Mutation by mutation through a minibinder interface

Our target is the ACT domain-containing protein from Gottschalkiaceae bacterium SANA.

Here is the target sequence: MQTIYARLDKGMDSFIRVTSTLRRREFEITGMNLQAVTSGEGSHEMHIQLQGTHPETAERAMQQLEKLVDVTSIQLLKEEV

And here is the starting minibinder: MSAKEIVRLFVSIAKQLVEDFPDAPDEVIIELLLDMAANALAKGRSEEEARRLLRELVRRLRRAIEEARRS

Computed backbone of the complex, before any changes:
């Protein structure tokens, strides 16, 4: 299981872009959490959990998400459980 | 993931979207989440069973959204 962290700057529009991008690339989402950023209006933090079926699944997902101008601070959170 | 786990995941996402994006139209949320769930619910299942699960998911999503907007 691999978790991607991202900051969403345009609310629902950013969420739609992220999830549409992941769906088009056939990534399997197994978990998701959204939280409003307490210091910033209109910003959200998102954690997406992906089912890893290929070695580079998370890396490819991050490369696609980096193309989105309203999605920032993209990080892979490594979990070895 | 089992069908129950998939339904629970997308119901949870729907509630989060209503809370975080209260102006998002219900049908936008439902359509998006059905698109996201469709392949997972179809995996390893007949077309009839997948269609039944998708109808159940729609009912659960509508209920979850309705409840979230009332609170």
């Amino acid at each position: 299981m691999q978790t991607i962290y991202a900051r969403l700057d345009k609310g629902m529009d950013s969420f739609i872009r992220v999830t549409s991008t992941l769906r088009r690339r056939e990534f399997e989402i197994t978990g998701m959490n959204l939280q409003a950023v307490t210091s910033g209006e209109g910003s959200h933090e998102m954690h997406i959990q992906l089912q890893g079926t290929h070695p580079e699944t998370a890396e490819r997902a991050m490369q696609q998400l980096e193309k989105l101008v309203d999605v920032t601070s993209i990080q892979l959170l490594k979990e070895e459980v | 993931m089992s069908a129950k786990e998939i339904v629970r995941l997308f119901v949870s996402i729907a509630k989060q979207l209503v809370e975080d994006f209260p102006d998002a139209p219900d049908e936008v949320i439902i359509e998006l989440l059905l698109d996201m769930a469709a392949n997972a619910l179809a995996k390893g299942r007949s077309e009839e069973e997948a269609r039944r699960l998708l109808r159940e998911l729609v009912r659960r999503l509508r209920r979850a959204i309705e409840e979230a907007r009332r609170s």

Every structure here is a model, and every verdict on binding is a prediction from the modelled interface, not a measurement.

We begin with Q16→W + D35→E, made on the starting design, our first parent. Binder Q16, in the first helix, hydrogen-bonds to the backbone of target M32 and L34, while D35, in the second helix, forms a salt bridge with target R23. The calculation strongly disfavors this candidate. It cannot be placed reliably on the target, so we have no new contacts to inspect. Tryptophan probably cannot reproduce the glutamine amide's hydrogen bonds, though we cannot separate the two mutations.

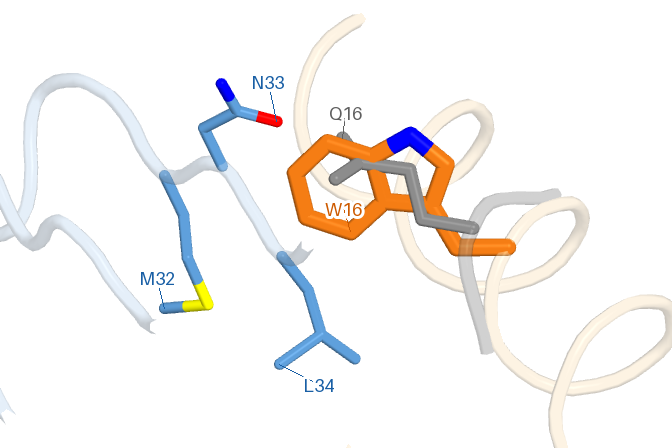
Q16→W beside target M32, N33 and L34, with the old side chain gray, the new one orange and the target's residues blue. Only one of the repeated predictions is pictured each time, with dashes for its possible hydrogen bonds; only those that persist from model to model count as bonds in the text.

Next comes F21→L + D35→Y. Binder F21 sits in a loop and nestles against target G11, M12, L34 and H44, and D35 pairs with target R23. The result is a large predicted loss, with no dependable binding geometry. Leucine lacks the broad aromatic face and tyrosine lacks the negative charge, so either mutation could be responsible.

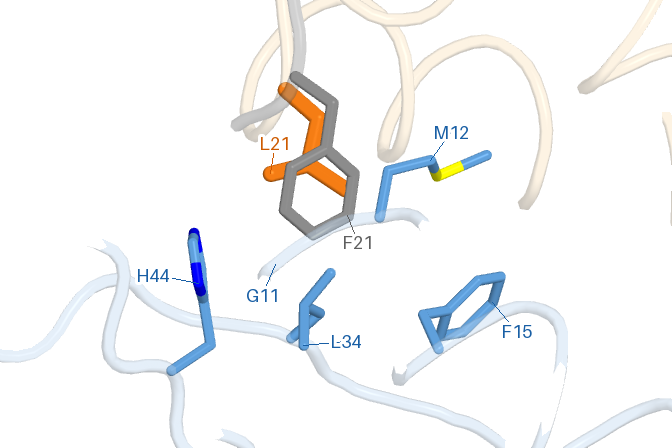
F21→L among target G11, M12, F15, L34 and H44.

Now consider L17→A + I29→V. In the binder's first helix, L17 rests against target M12 and F15; in its second, I29 just grazes target M12. The modelled interface deteriorates sharply, and the binder's position becomes uncertain. Both mutations shorten hydrophobic side chains, which may leave this greasy part of the target poorly covered.

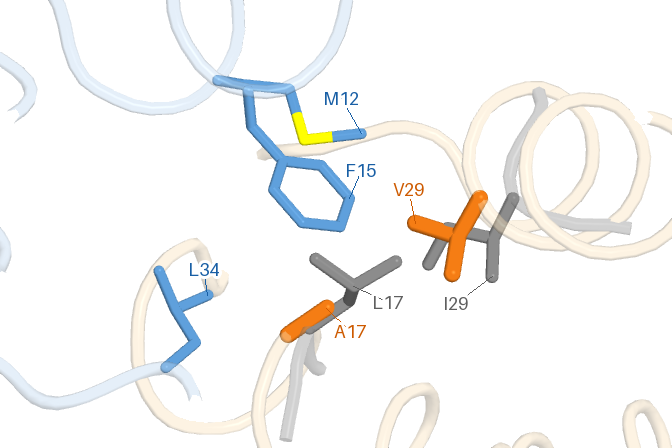
Binder L17→A + I29→V near target M12, F15 and L34.

Our next candidate is D20→A + N39→Q. Binder D20, at the end of the first helix, lies against target L34 and H44, whereas N39, in the second helix, has no lasting contact with the target. This pair is predicted to be advantageous, and it becomes the parent. A20 keeps the contact with L34 and makes a backbone hydrogen bond to H44, while Q39 reaches target R23. Removing a charge beside a leucine may help, and so may glutamine's extra length.

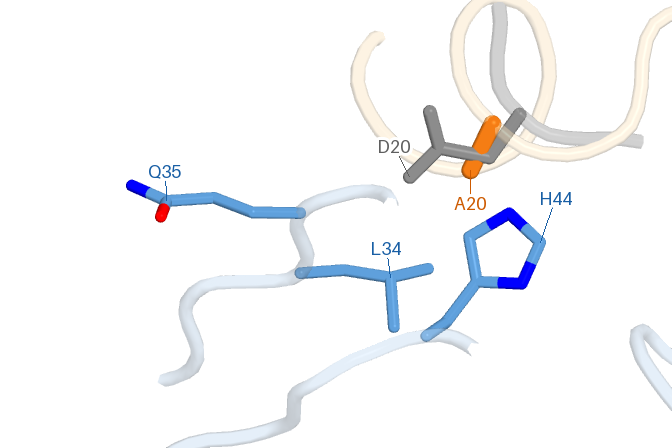
D20→A alongside target L34, Q35 and H44.

On that parent we look at A20→N + I29→V. Binder A20 has the contacts with target L34 and H44 that we just saw, and binder I29 brushes target M12. The prediction is essentially unchanged, so the parent stays. N20 preserves alanine's contacts and adds hydrogen bonds to the backbone of target L34 and A36, while V29 still brushes M12. Perhaps the new bonds only repay the cost of taking an amide out of water. Since valine is tolerated here, L17→A looks the likelier cause of the earlier loss.

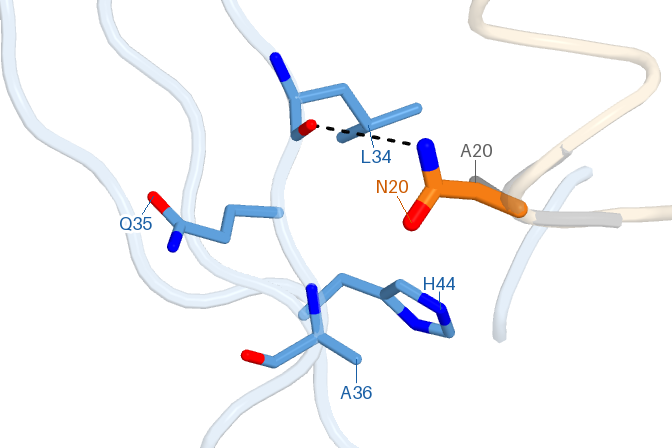
A20→N with target L34, Q35, A36 and H44.

Take L9→H + K43→Q. Binder L9, in the first helix, lies over the target strand at T30 and G31, and the loop residue K43 forms a salt bridge with target E28. Together the mutations are predicted to diminish binding greatly. H9 retains only G31, Q43 scarcely reaches E28, and binder L32 loses its contact with target I16. Poorer packing and the missing charge pair could both contribute.

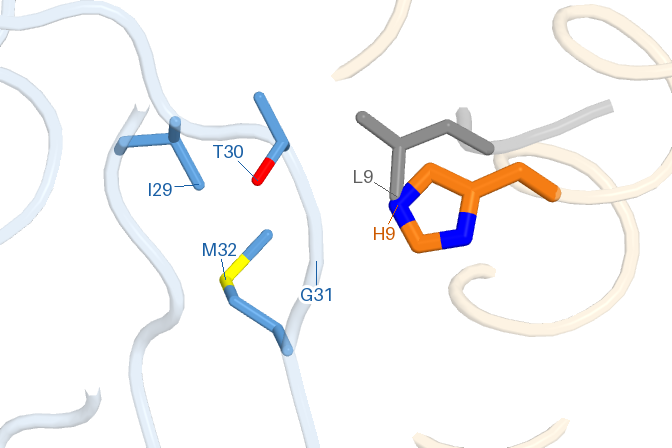
L9→H beside target I29, T30, G31 and M32.

With L17→E + F21→Y, we change the binder leucine that covers target M12 and F15 and the ring that meets target G11, M12, L34 and H44. The predicted loss is large, and no trustworthy arrangement of the complex emerges. A carboxylate is probably costly among these hydrophobic residues, and tyrosine's hydroxyl may need room or a partner that the site does not offer.

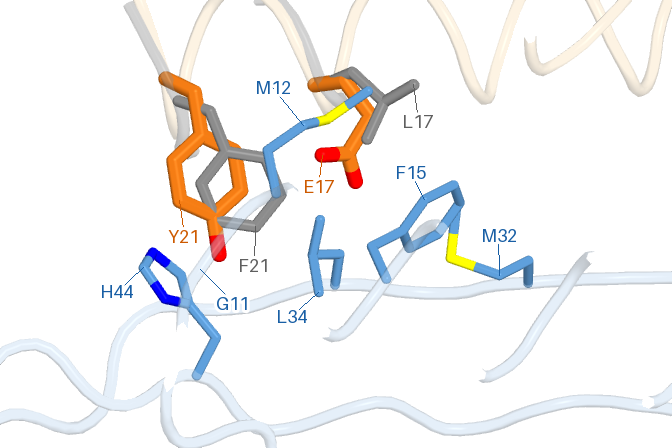
L17→E + F21→Y laid onto the parent's pose, with target G11, M12, F15, M32, L34 and H44.

The following candidate carries L17→Q + Q39→T. In the parent, L17 contacts target M12 and F15, and Q39 leans on target R23. The modelled interface deteriorates. Q17 still meets F15 but gives up M12, and T39 hardly reaches R23. A polar amide seems a poor substitute for leucine, and threonine may simply be too short.

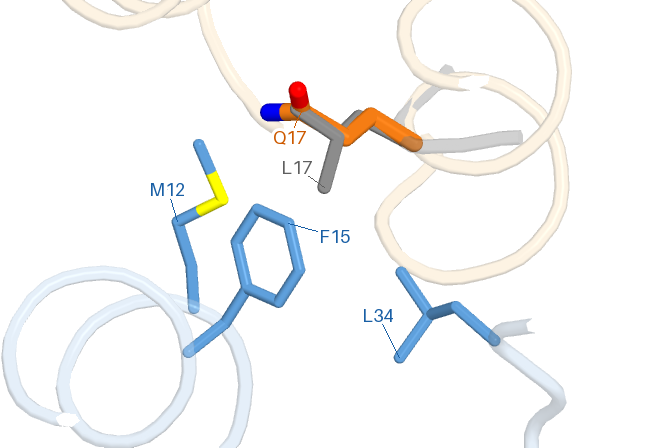
L17→Q next to target M12, F15 and L34.

What about F21→S + M36→Y? Binder F21 occupies the site between target G11, M12, L34 and H44, while M36, in the second helix, touches target T19. This combination is predicted to be severely damaging, and the model cannot settle where the binder sits. Serine would presumably leave the ring's space empty, and a rigid tyrosine might fit badly where flexible methionine lay.

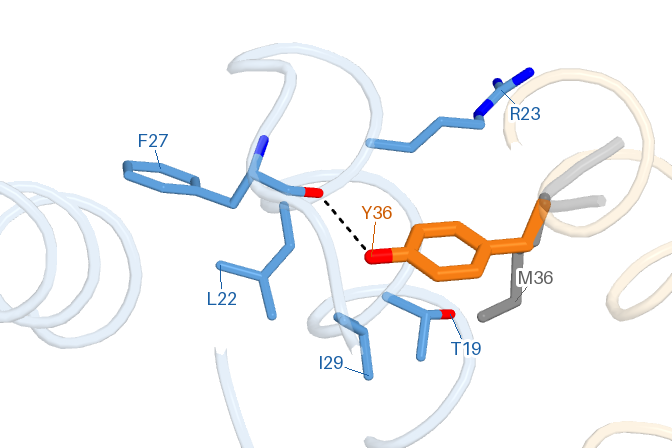
M36→Y among target T19, L22, R23, F27 and I29.

We turn to L32→T + L41→F, both in the binder's second helix. L32 sits against target F15 and I16, and L41 makes no consistent target contact. The calculation finds little difference, and we keep the parent. T32 now meets target M12 and F15, binder V28 and I29 settle against M12 too, and F41 stays out of the interface. Repacking around M12 may make up for the lost contact with I16.

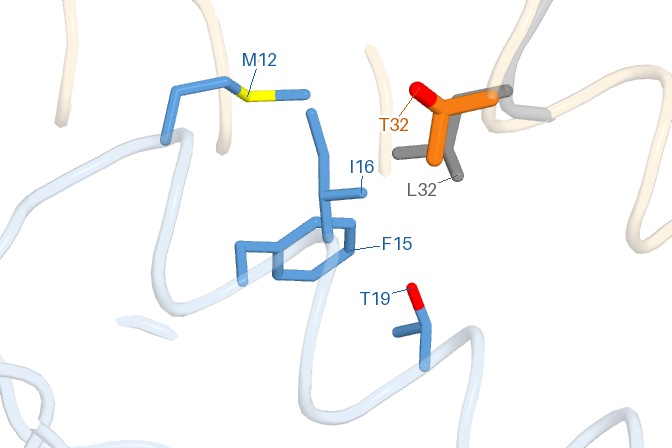
L32→T facing target M12, F15, I16 and T19.

Next is Q16→Y + F21→M. Binder Q16 lies against target M32 and hydrogen-bonds to the backbone there and at L34, while F21 contacts target G11, M12, L34 and H44. The candidate is heavily disfavored by the calculation, with a placement too uncertain to read contacts from. Plausibly, losing the amide, the phenylalanine ring or both loosens the hold around the target strand.

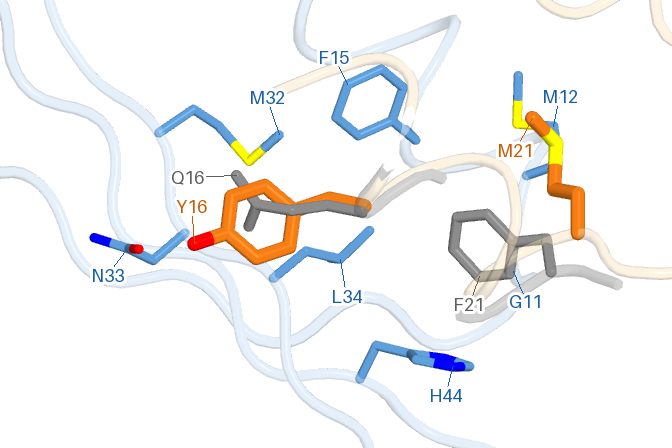
Q16→Y + F21→M superimposed on the parent's pose, with target G11, M12, F15, M32, N33, L34 and H44.

In L17→E + A20→T, the binder residues replaced are the leucine on target M12 and F15 and the alanine beside target L34 and H44. We get a large predicted loss and no reliable placement. The earlier candidate containing E17 fares the same way, which suggests that charge is unwelcome there, although threonine's branched side chain could add trouble of its own.

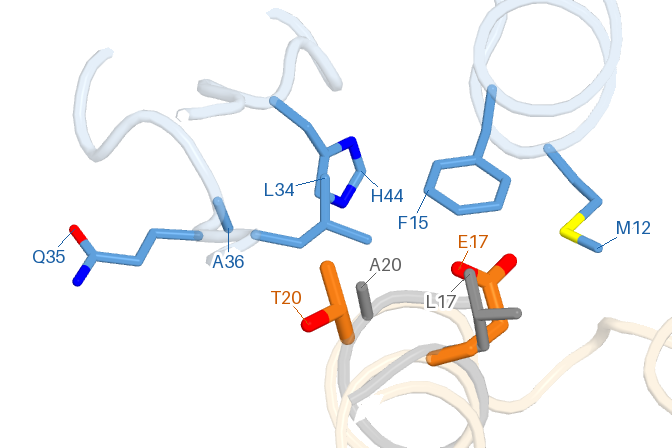
L17→E + A20→T overlaid on the parent's pose, near target M12, F15, L34, Q35, A36 and H44.

Now for M1→F + Q39→E. M1, at the binder's amino terminus, touches target T30, and binder Q39 rests on target R23. The pair is predicted to diminish binding. F1 still touches T30, but E39 holds no stable contact with the target. You might expect glutamate to pair with the arginine, yet the model shows no such bridge. That lost contact is a plausible cause, though we cannot clear the phenylalanine.

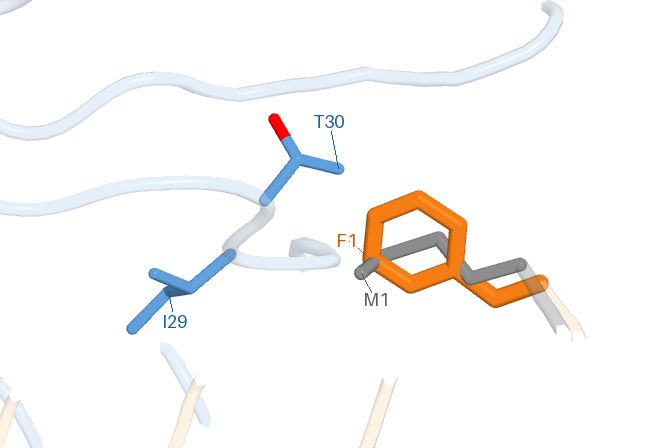
Binder M1→F beside target I29 and T30.

Consider F21→H + L32→T. Binder F21 is framed by target G11, M12, L34 and H44, and L32 covers target F15 and I16. Here the modelled interface deteriorates greatly. H21 keeps the ring's other neighbors but loses L34, and T32 trades I16 for M12. Binder I13 picks up target F15, and binder Q16 and L17 close in on target L34, without rescuing the result. Because T32 was tolerated in another pairing, suspicion falls on histidine, which is smaller and more polar than phenylalanine.

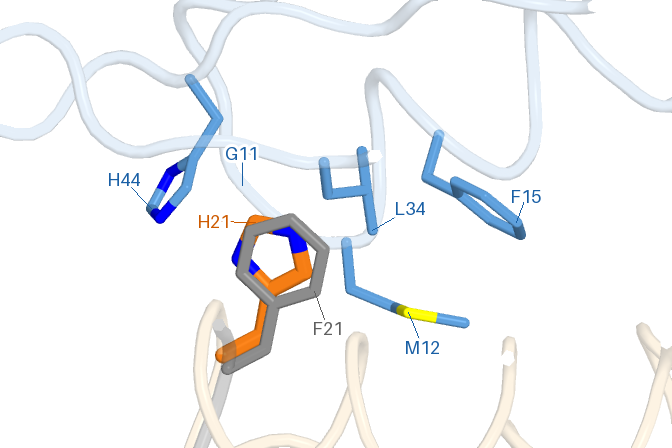
F21→H surrounded by target G11, M12, F15, L34 and H44.

Then we have F10→H + V28→K. Binder F10, in the first helix, has no persistent target contact, and V28, in the second, lightly brushes target M12 and I16. The calculation favors this candidate, so both mutations pass into the parent. H10 remains off the interface, while K28 skims the same residues and also target D13. Lysine may benefit from that nearby negative charge, but such faint contacts do not really explain the gain.

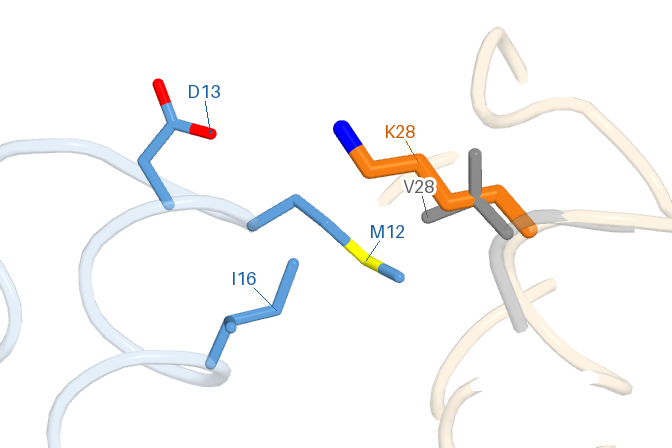
V28→K near target M12, D13 and I16.

On this parent we try L9→N + M36→W. Binder L9 lies across target T30 and G31, and binder M36 rests against target T19. The outcome is a large predicted loss, so the parent stays. N9 exchanges the leucine's packing for a hydrogen bond to the backbone of T30, while W36 spreads over target T19, R23 and I29. The hydrogen bond may not repay the lost nonpolar contact, and tryptophan may be too bulky for its site despite touching more of the target; we cannot tell which matters more.

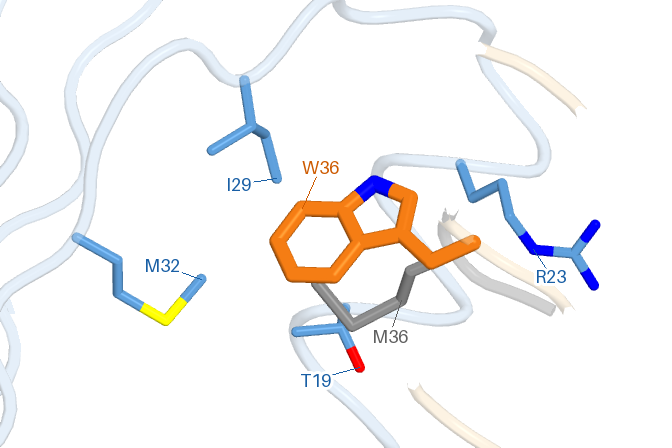
M36→W among target T19, R23, I29 and M32.

Now we examine A24→V + D35→E. In the current parent, the loop residue A24 does not touch the target consistently, and D35 only grazes target R23. The modelled interface improves, and both mutations are kept. V24 fits against target M12, and E35 forms a salt bridge with R23. Each larger side chain seems to close a gap, though we cannot divide the credit. E35 also appeared in our first candidate, so that loss more likely came from Q16→W, bearing in mind that the parent was different.

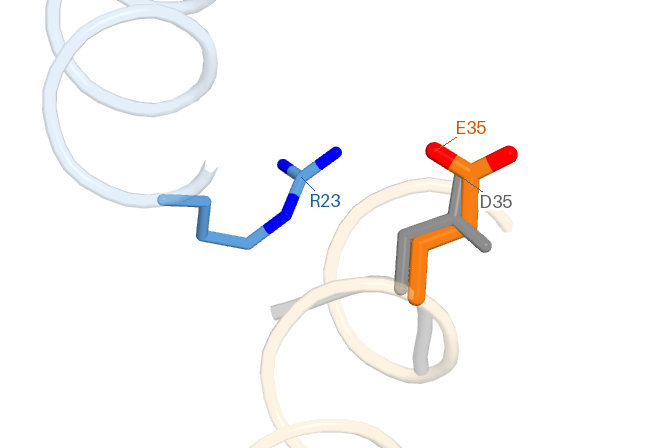
D35→E opposite target R23.

That last candidate is the best overall, carrying F10→H + D20→A + A24→V + V28→K + D35→E + N39→Q. It shows a large predicted gain over the starting design, and its interface is modelled with confidence.

Here is its sequence: MSAKEIVRLHVSIAKQLVEAFPDVPDEKIIELLLEMAAQALAKGRSEEEARRLLRELVRRLRRAIEEARRS

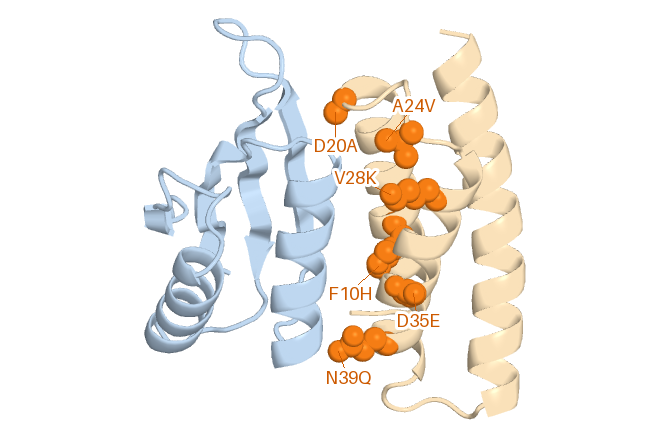
The whole final complex, with the target pale blue, the binder pale orange and the side chains that differ from the start as orange spheres.

So what does this target want from a binder? The predictions favor hydrophobic cover for target M12, F15 and I16, supplied by binder L17, F21, V24 and L32. They favor keeping leucine at 17 and phenylalanine at 21, since every candidate replacing either is disfavored, although each also carries another mutation. Along the target strand from T30 to L34, the favored design has nonpolar binder L9 and I13, a glutamine at 16 to hydrogen-bond to the backbone, and a small neutral residue at 20, where asparagine appears to serve about as well as alanine.

Around target T19 and R23, the predictions favor flexible binder side chains with enough reach: methionine at 36, glutamate at 35 for the salt bridge, and neutral glutamine at 39. There seems to be some freedom at binder positions 29, 32 and 41. The calculations argue against aromatic bulk at binder 16 or 36, polar replacements at 9, threonine or glutamate at 39, and above all against shrinking 17 or 21 or making them more polar.